The target is the protein component of ribonuclease P from Eubacteriales, part of the enzyme that trims the 5′ ends of precursor tRNAs. The site on it spans a β-sheet face and the helices and loops alongside.

Target sequence: MKFTTSLKKNHEFKRVYTRGKSVASSHVVLYCLKNGYNANRLGITVGSKVGNAVIRNRVRRRLKEIYRISEDMFSKGWDLVLVSRVRAGEADFKEIRSDFLQVAAKLGLVKQPGLKKEC

Starting binder, a helical minibinder of 65 residues: SRAERVAIVLETGLAIADQRGGEDREFIRRLYRRTIRSLREIGGPAAERAIQEFTEEYEEWLRAQ

Folding the sequences together gives this model.
């Protein structure tokens, strides 16, 4: 990770969930809240309904990797909570990644293509 | 749909609450109550089915506490 650290405390997850904006897809839901820092913080949640511990750990690793490879595309200043849906336990990596990128774009978290400066 | 979006918000909130254990009893109660209230405001057959389902889930959760 270049400019992203982990959300660690339960109240941080709850704050992003209750106060943030979100977009849902078939495999993931992404919550975001402006944080006031020049950095991002990421929390990952994989609920018990997704599967057993082996399946949940695999989904968690996949979600972390999907964000890591996409990090450079993200705007800074966001607290993010990425929640797996139940279907993520049986999905291909590419399906989850596609959903993640779609929800991130809908939330306006992906940097805009070059804006001209008038200077 | 609106009813499906409310259900997803409940699902993800419960997943967040579950990751740290039972210290979140009041948060979970609020999630269910807000979800059911939102579904009543939406109305219609899908919302009524969801209300029935989530009421049963909530009552089961209460008995387990």
């Amino acid at each position: 990770m270049k400019f992203t650290t982990s959300l660690k405390k339960n109240h941080e997850f709850k704050r992003v969930y209750t106060r943030g904006k979100s977009v849902a897809s078939s495999h993931v839901v992404l919550y975001c809240l402006k944080n006031g820092y020049n950095a991002n913080r990421l929390g990952i949640t994989v609920g018990s309904k997704v599967g057993n511990a082996v399946i949940r750990n695999r989904v968690r690793r996949r979600l972390k990797e999907i964000y890591r490879i996409s990090e450079d595309m993200f705007s800074k200043g966001w607290d993010l909570v990425l929640v797996s849906r139940v279907r993520a336990g049986e999905a291909d990596f590419k399906e989850i990644r596609s959903d993640f990128l779609q929800v991130a774009a809908k939330l306006g978290l992906v940097k805009q293509p070059g804006l001209k400066k008038e200077c | 749909s609106r009813a499906e979006r409310v259900a997803i918000v409940l699902e993800t909130g419960l997943a967040i609450a579950d990751q740290r254990g039972g210290e979140d009893r009041e948060f979970i109660r609020r999630l269910y109550r807000r979800t059911i209230r939102s579904l009543r405001e939406i109305g219609g057959p899908a919302a009524e089915r969801a209300i029935q389902e989530f009421t049963e889930e909530y009552e089961e959760w209460l008995r387990a506490q």

On the target's side, the sheet supplies A24, V29, Y31, T45 and V83, and a neighboring helix supplies N10, F13, K14 and Y17. Target K49, R85 and V86 lie nearby. The binder meets this surface with its first helix, the following loop and part of its second helix.

Nothing here is measured in a laboratory: the structures are computed, and each effect is judged by how a prediction model rates the interface. Every design mutates the binder and is compared with its parent, the best design so far.

## Design 1: E11->K

What happens when E11->K reverses a charge on the binder's first helix?

Result: Predicted binding is much weaker. In the parent, E11 forms a salt bridge with target R85, but with lysine the model cannot place the binder reliably. A positive side chain facing an arginine probably turns attraction into repulsion. The parent stays.

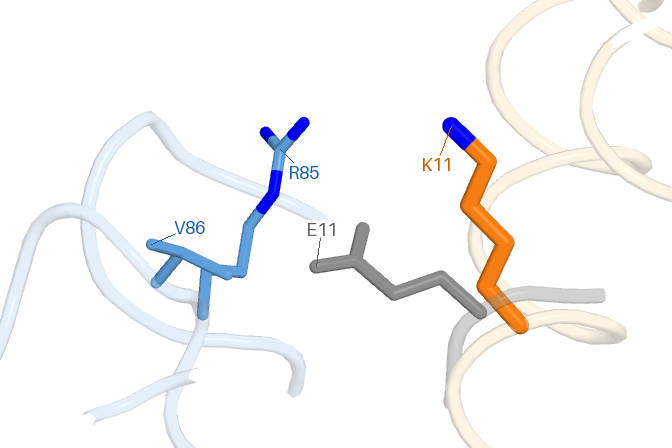
Binder E11->K near target R85 and V86, with the old side chain in gray, the new one in orange and target residues in blue. Dashes in these pictures mark polar contacts in a single prediction; the text counts only contacts that most of the models share.

## Design 2: D24->E

How does the binder's loop respond to D24->E, which keeps the charge and adds a methylene group?

Result: This is a large predicted loss. D24 hydrogen-bonds to target N10, and both rests against and forms a salt bridge with target K14. The glutamate version has no dependable binding arrangement. Hydrogen bonds are sensitive to distance and angle, so the longer side chain may overshoot its partners. Aspartate is kept.

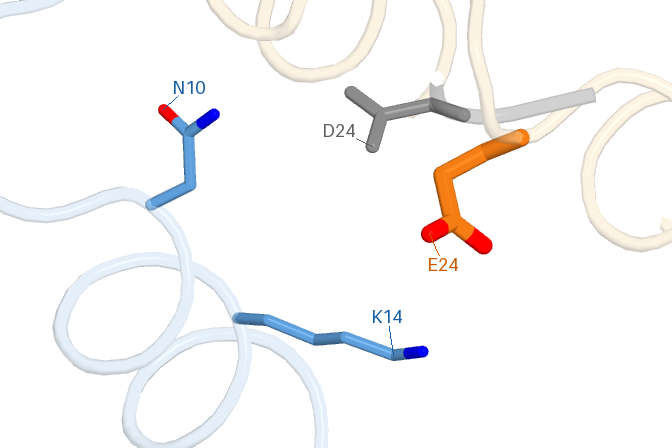
Binder D24->E with target N10 and K14.

## Design 3: F27->V

What does F27->V do, replacing an aromatic ring on the second helix with a small branched group?

Result: Predicted affinity is lower. F27 lies against target K14 and Y17, whereas valine reaches only K14. The binder also shifts: its E4 gains a salt bridge with target R85 and its E11 engages target V86, while its V9 leaves target Y17 and its T12 leaves target V29. The missing ring contact is a plausible cause, though the shift complicates the picture. The parent is unchanged.

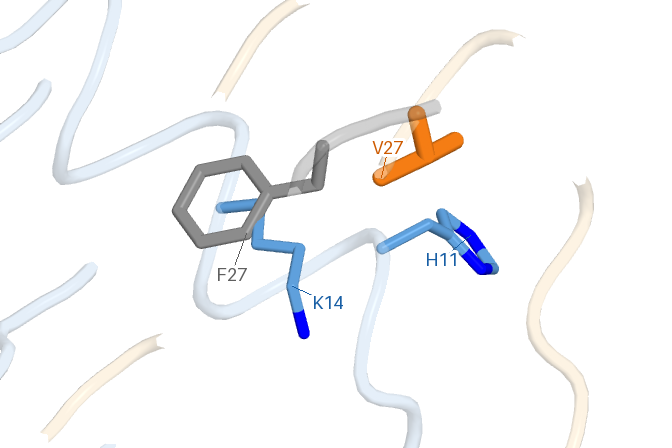
Binder F27->V with target H11 and K14, the old binder laid onto the new pose.

## Design 4: A15->F

What follows from A15->F, a much larger side chain in the first helix?

Result: The mutation is expected to hurt badly. A15 only grazes target T45, G47 and V83, and with phenylalanine the model finds no convincing complex. Light contact need not mean spare room: the helix probably sits too close to the target here to fit a ring. Alanine remains.

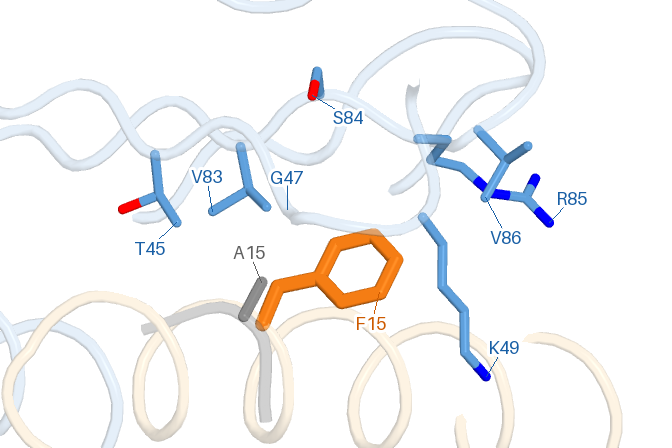
Binder A15->F with target T45, G47, K49, V83, S84, R85 and V86.

## Design 5: R20->M

How does the design fare with R20->M, which makes a charged loop residue nonpolar?

Result: Predicted binding is much stronger. R20 hydrogen-bonds to the backbone of target K8 and touches target N10. Methionine gives up that bond and settles among target N10, F13, K14 and Y17. Its flexible, nonpolar chain likely suits the aromatic rings and the hydrocarbon stem of the lysine, and it removes a positive charge from a basic neighborhood.

The binder shifts too. Its E4 pairs with target R85 and its E11 engages target V86, while its V9 and T12 lose target Y17 and V29, respectively. The same exchanges accompany F27->V, so they alone are unlikely to explain the gain. This design becomes the parent.

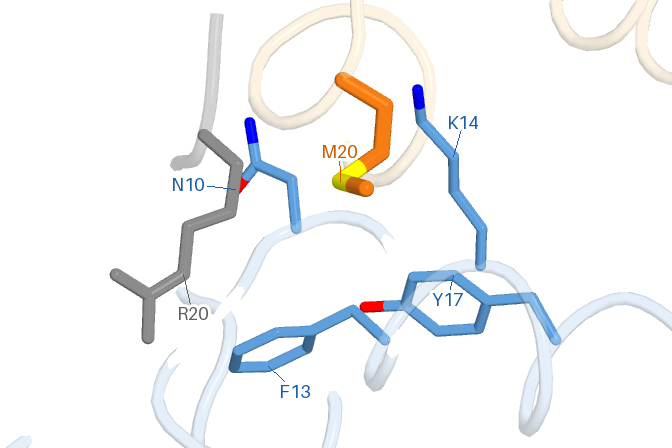
Binder R20->M with target N10, F13, K14 and Y17, the old binder laid onto the new pose.

## Design 6: E11->N

What is the effect of E11->N, a shorter, neutral polar residue on the first helix?

Result: The modelled interaction gets much weaker. In this parent, E11 forms a salt bridge with target R85, hydrogen-bonds to the backbone of target V86 and leans on that valine. With asparagine, the binder's placement becomes uncertain. Asparagine would not repel R85, so the loss suggests that glutamate's charge, reach or both are needed. The mutation is dropped.

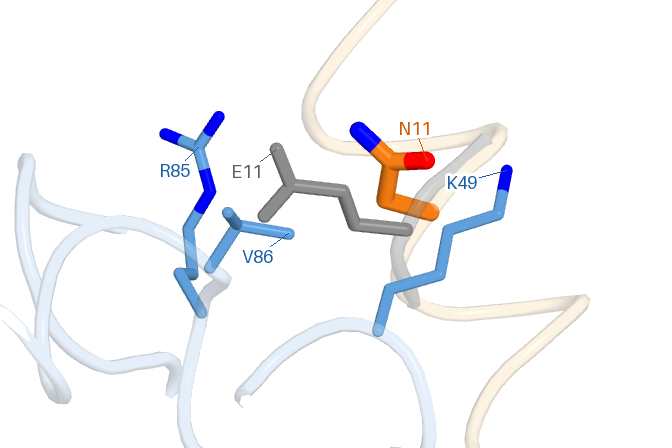
Binder E11->N with target K49, R85 and V86.

## Design 7: E4->D

What comes of shortening an acid near the start of the first helix with E4->D?

Result: Predicted affinity is essentially unchanged. E4 forms a salt bridge with target R85, while aspartate makes no lasting contact. Binder D24 also stops resting against target K14. The E4 bridge seems dispensable, perhaps because it is exposed to water and binder E11 already pairs with the same arginine. With no gain, the parent stays.

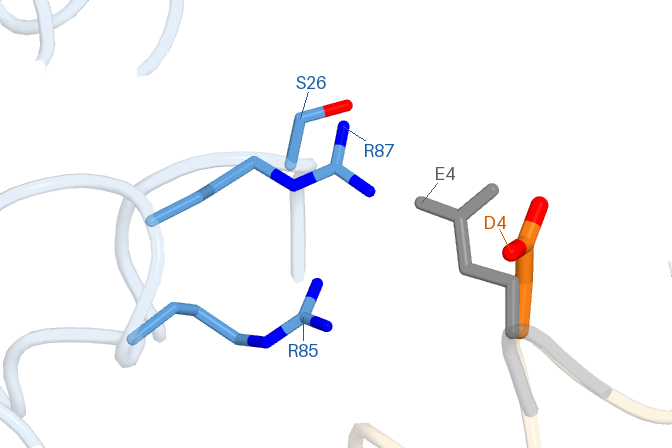
Binder E4->D with target S26, R85 and R87.

## Design 8: F27->I

Where does F27->I lead, with a branched side chain a little larger than valine?

Result: Predicted affinity is far lower. Like valine, isoleucine keeps the contact with target K14 and loses target Y17. Nearby, binder M20 loses target N10, and binder D24 loses its salt bridge and packing with target K14. Both substitutions suggest that hydrophobicity alone is insufficient: a flat ring appears to span K14 and Y17 in a way these branched groups cannot. Phenylalanine stays.

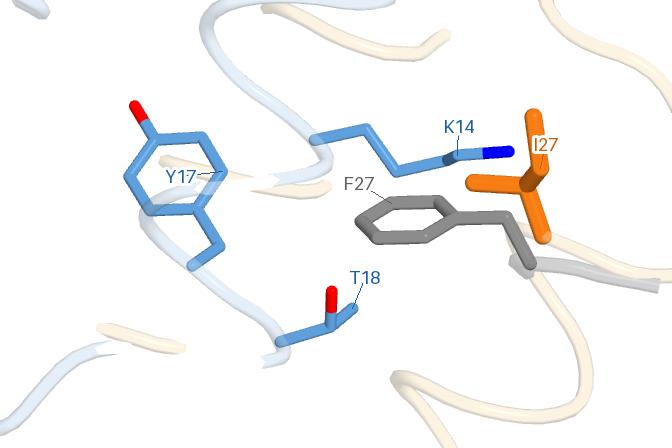
Binder F27->I with target K14, Y17 and T18.

## Design 9: I8->L and L14->Y

What do I8->L and L14->Y do together on the first helix?

Result: The pair gives a predicted loss. Binder L8 still touches target A24 and R85, and binder Y14 still touches target K49, as the old residues do. Elsewhere, binder E4 loses its bridge to target R85 and binder T12 loses target Y31. The new shapes may nudge the helix on the sheet, but neither mutation can be blamed individually. Neither is kept.

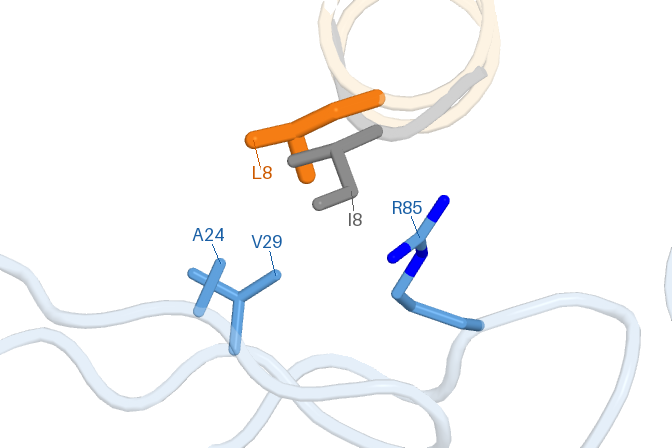
Binder I8->L with target A24, V29 and R85.

## Design 10: E4->Q and Q19->S

How do E4->Q and Q19->S, at opposite ends of the first helix, affect the complex?

Result: Predicted binding is weaker. Binder Q4 loses the salt bridge to target R85. Binder Q19 lies against target F13 and T45 and hydrogen-bonds to target Y17 and T45, whereas serine merely brushes Y17 and T45. Since E4->D loses the bridge at no evident cost, the short serine is the likelier cause, although it is not tested alone. The parent stands.

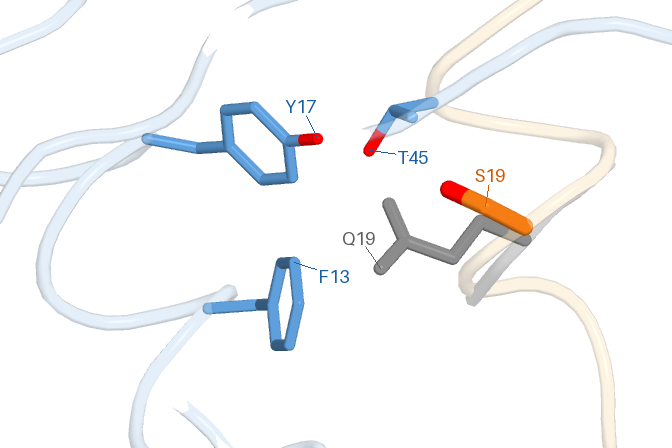
Binder Q19->S with target F13, Y17 and T45.

## Design 11: E11->I

What happens with E11->I, a hydrophobic replacement on the first helix?

Result: A large loss is predicted, and the model no longer settles on a bound arrangement. Isoleucine could in principle touch target V86, but it can neither pair with target R85 nor hydrogen-bond to the V86 backbone. Positive, neutral polar and nonpolar replacements all fare badly, which points to a need for the carboxylate. Glutamate is retained.

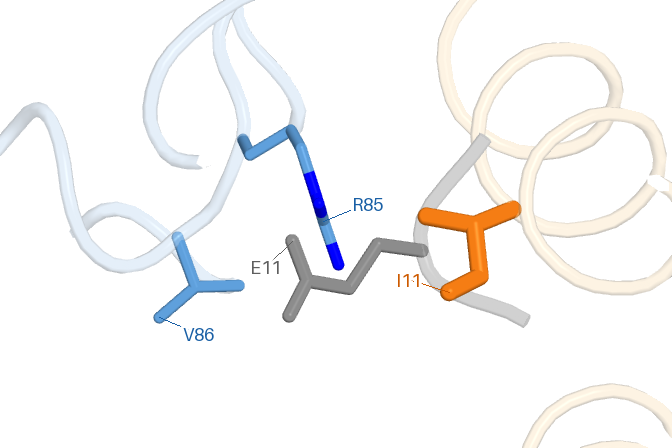
Binder E11->I with target R85 and V86.

## Design 12: I16->Y

How does the first helix take to I16->Y, which introduces an aromatic side chain?

Result: The modelled interaction gets far weaker. Binder I16 rests against target Y17, and the tyrosine version cannot be positioned with confidence. Aromatic rings can stack well, but only where there is space, and this one probably crowds the interface. The parent keeps isoleucine.

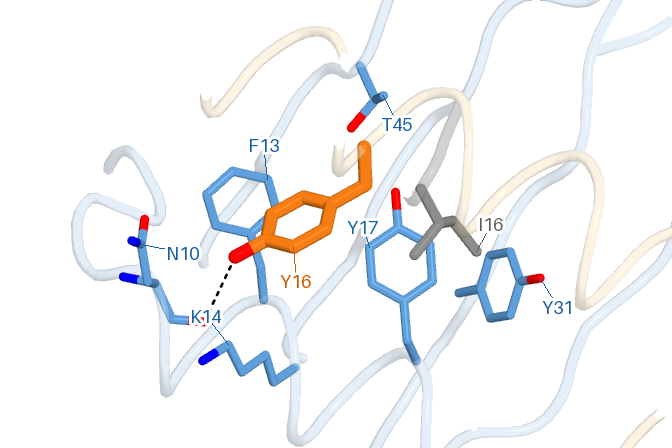
Binder I16->Y with target N10, F13, K14, Y17, Y31 and T45.

## Design 13: Q19->D

What does Q19->D bring, putting a short acid at the end of the first helix?

Result: It is expected to hurt. Aspartate keeps the hydrogen bond and packing with target T45, but loses glutamine's contact with target F13 and its hydrogen bond to target Y17. Together with the serine design, this suggests that the position needs enough length to connect the target's strand and helix. Glutamine stays.

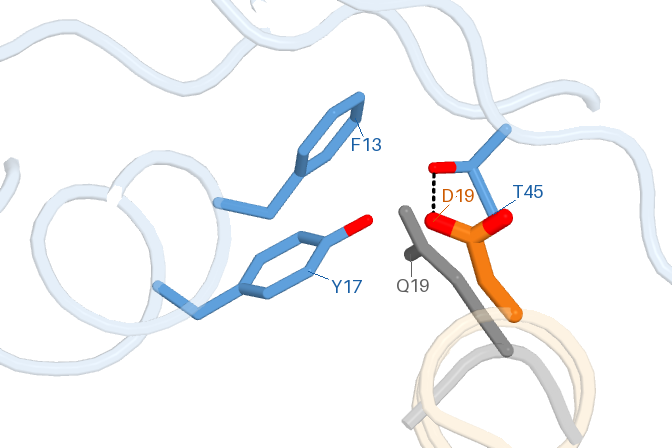
Binder Q19->D with target F13, Y17 and T45.

## Design 14: G13->A and A17->L

What is the outcome of enlarging two small residues in the first helix with G13->A and A17->L?

Result: Predicted affinity is higher. Neither binder position makes a lasting contact with the target, before or after, so direct contacts do not explain the gain. Alanine favors a helix more than glycine does, and leucine may fill out the binder's own core. Either or both could be responsible. Both are carried forward in the new parent.

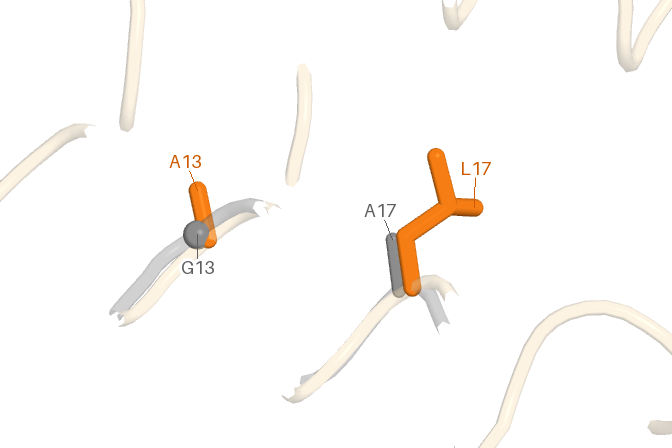
Binder G13->A and A17->L, with no target residue close enough to be drawn.

## Design 15: E59->Q

What does removing a charge from the third helix with E59->Q do?

Result: Predicted binding stays about the same. Neither glutamate nor glutamine holds a contact with the target, which fits a position outside the interface. The mutation is not adopted.

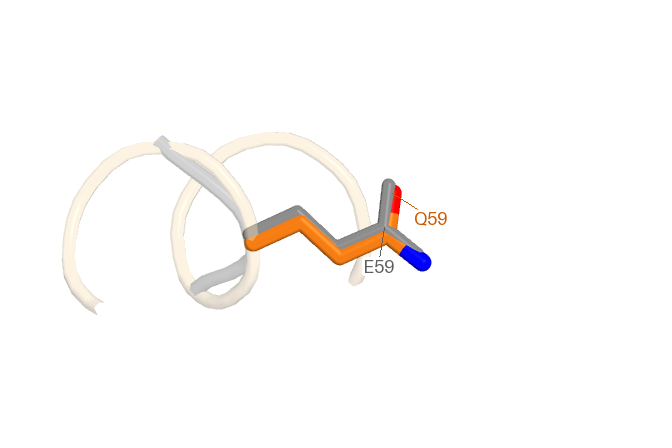
Binder E59->Q, with no target residue close enough to be drawn.

## Design 16: I16->N

How does I16->N play out, making this first-helix position polar?

Result: Predicted binding is far weaker. Asparagine keeps isoleucine's contact with target Y17 and adds a hydrogen bond to it, and binder M20 also picks up contact with that ring. However, binder Q19 loses target F13, along with its packing and hydrogen bond to Y17. A new hydrogen bond may not repay the cost of burying a polar group and disturbing a neighbor. Taken with the tyrosine result, this suggests that the position prefers a medium-sized nonpolar residue. The parent stays.

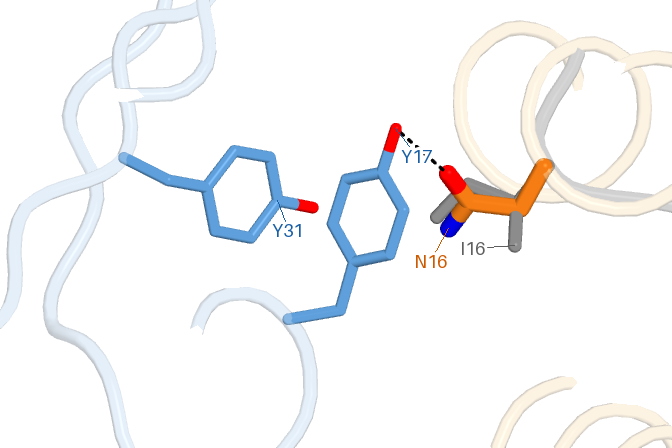
Binder I16->N with target Y17 and Y31.

## Design 17: G22->A

What happens when G22->A adds a methyl group to the binder's loop?

Result: This is a predicted gain. Neither residue has a persistent target contact, but the neighbors adjust. Binder M20 gains target Y17 and loses target F13, binder D24 gains a hydrogen bond to target N10, and binder Q19 stops resting against target Y17 and T45. These mixed changes give no clear explanation, though alanine may restrict the loop to a useful shape. The mutation is kept.

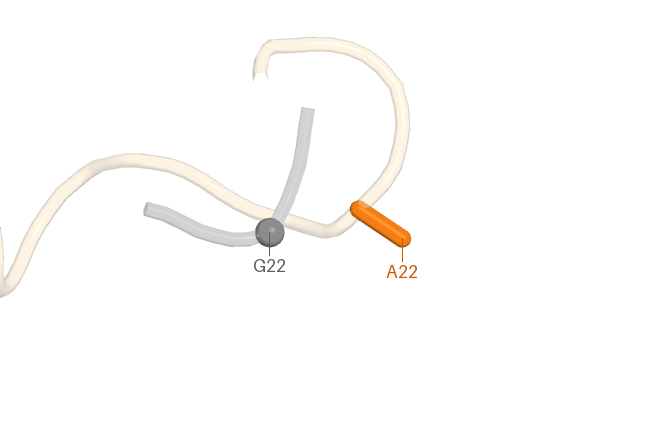
Binder G22->A, with no target residue close enough to be drawn.

## What this target wants from a binder

The best design overall carries G13->A, A17->L, R20->M and G22->A. Its predicted binding is much stronger than that of the starting binder, and its interface is modelled with confidence.

Final binder: SRAERVAIVLETALAILDQMGAEDREFIRRLYRRTIRSLREIGGPAAERAIQEFTEEYEEWLRAQ

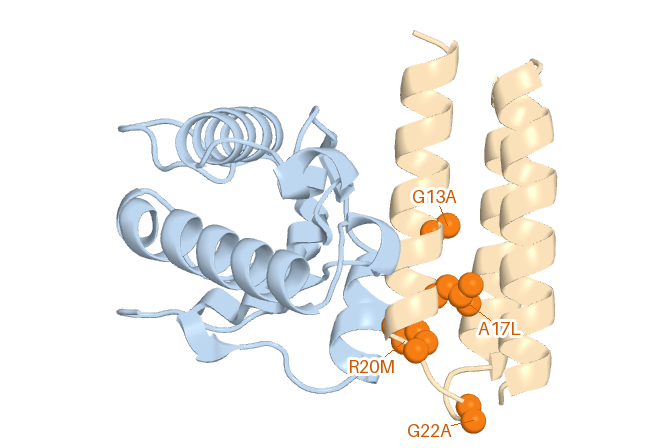
The whole final complex, with the target in pale blue, the binder in pale orange and the side chains that differ from the start as orange spheres.

The predictions favor acids of the right length at two binder positions: glutamate at 11 for target R85 and the V86 backbone, and aspartate at 24 for target N10 and K14. Around target Y17, they favor a medium-sized nonpolar isoleucine at binder position 16, a flexible methionine at 20 and an aromatic ring at 27. Glutamine at binder position 19 has the reach to link target F13, Y17 and T45, while position 15 appears to need a small residue.

The final model also places binder I8 against target A24 and R85, binder T12 against target Y31, and binder L14 against target K49. Binder D18 hydrogen-bonds to target S48, and binder E53 forms a salt bridge with target K49. None of these binder residues is tested alone. The bridge from binder E4 appears optional. Away from direct contact, the predictions favor alanine at binder position 22 and the combination of A13 and L17, possibly because they steady the fold.

The predictions argue against removing the acid at binder position 11, lengthening the one at 24, shortening 19 or replacing the ring at 27 with a branched group. They also disfavor a ring at 15 or 16, and a polar side chain at 16 even when it adds a hydrogen bond.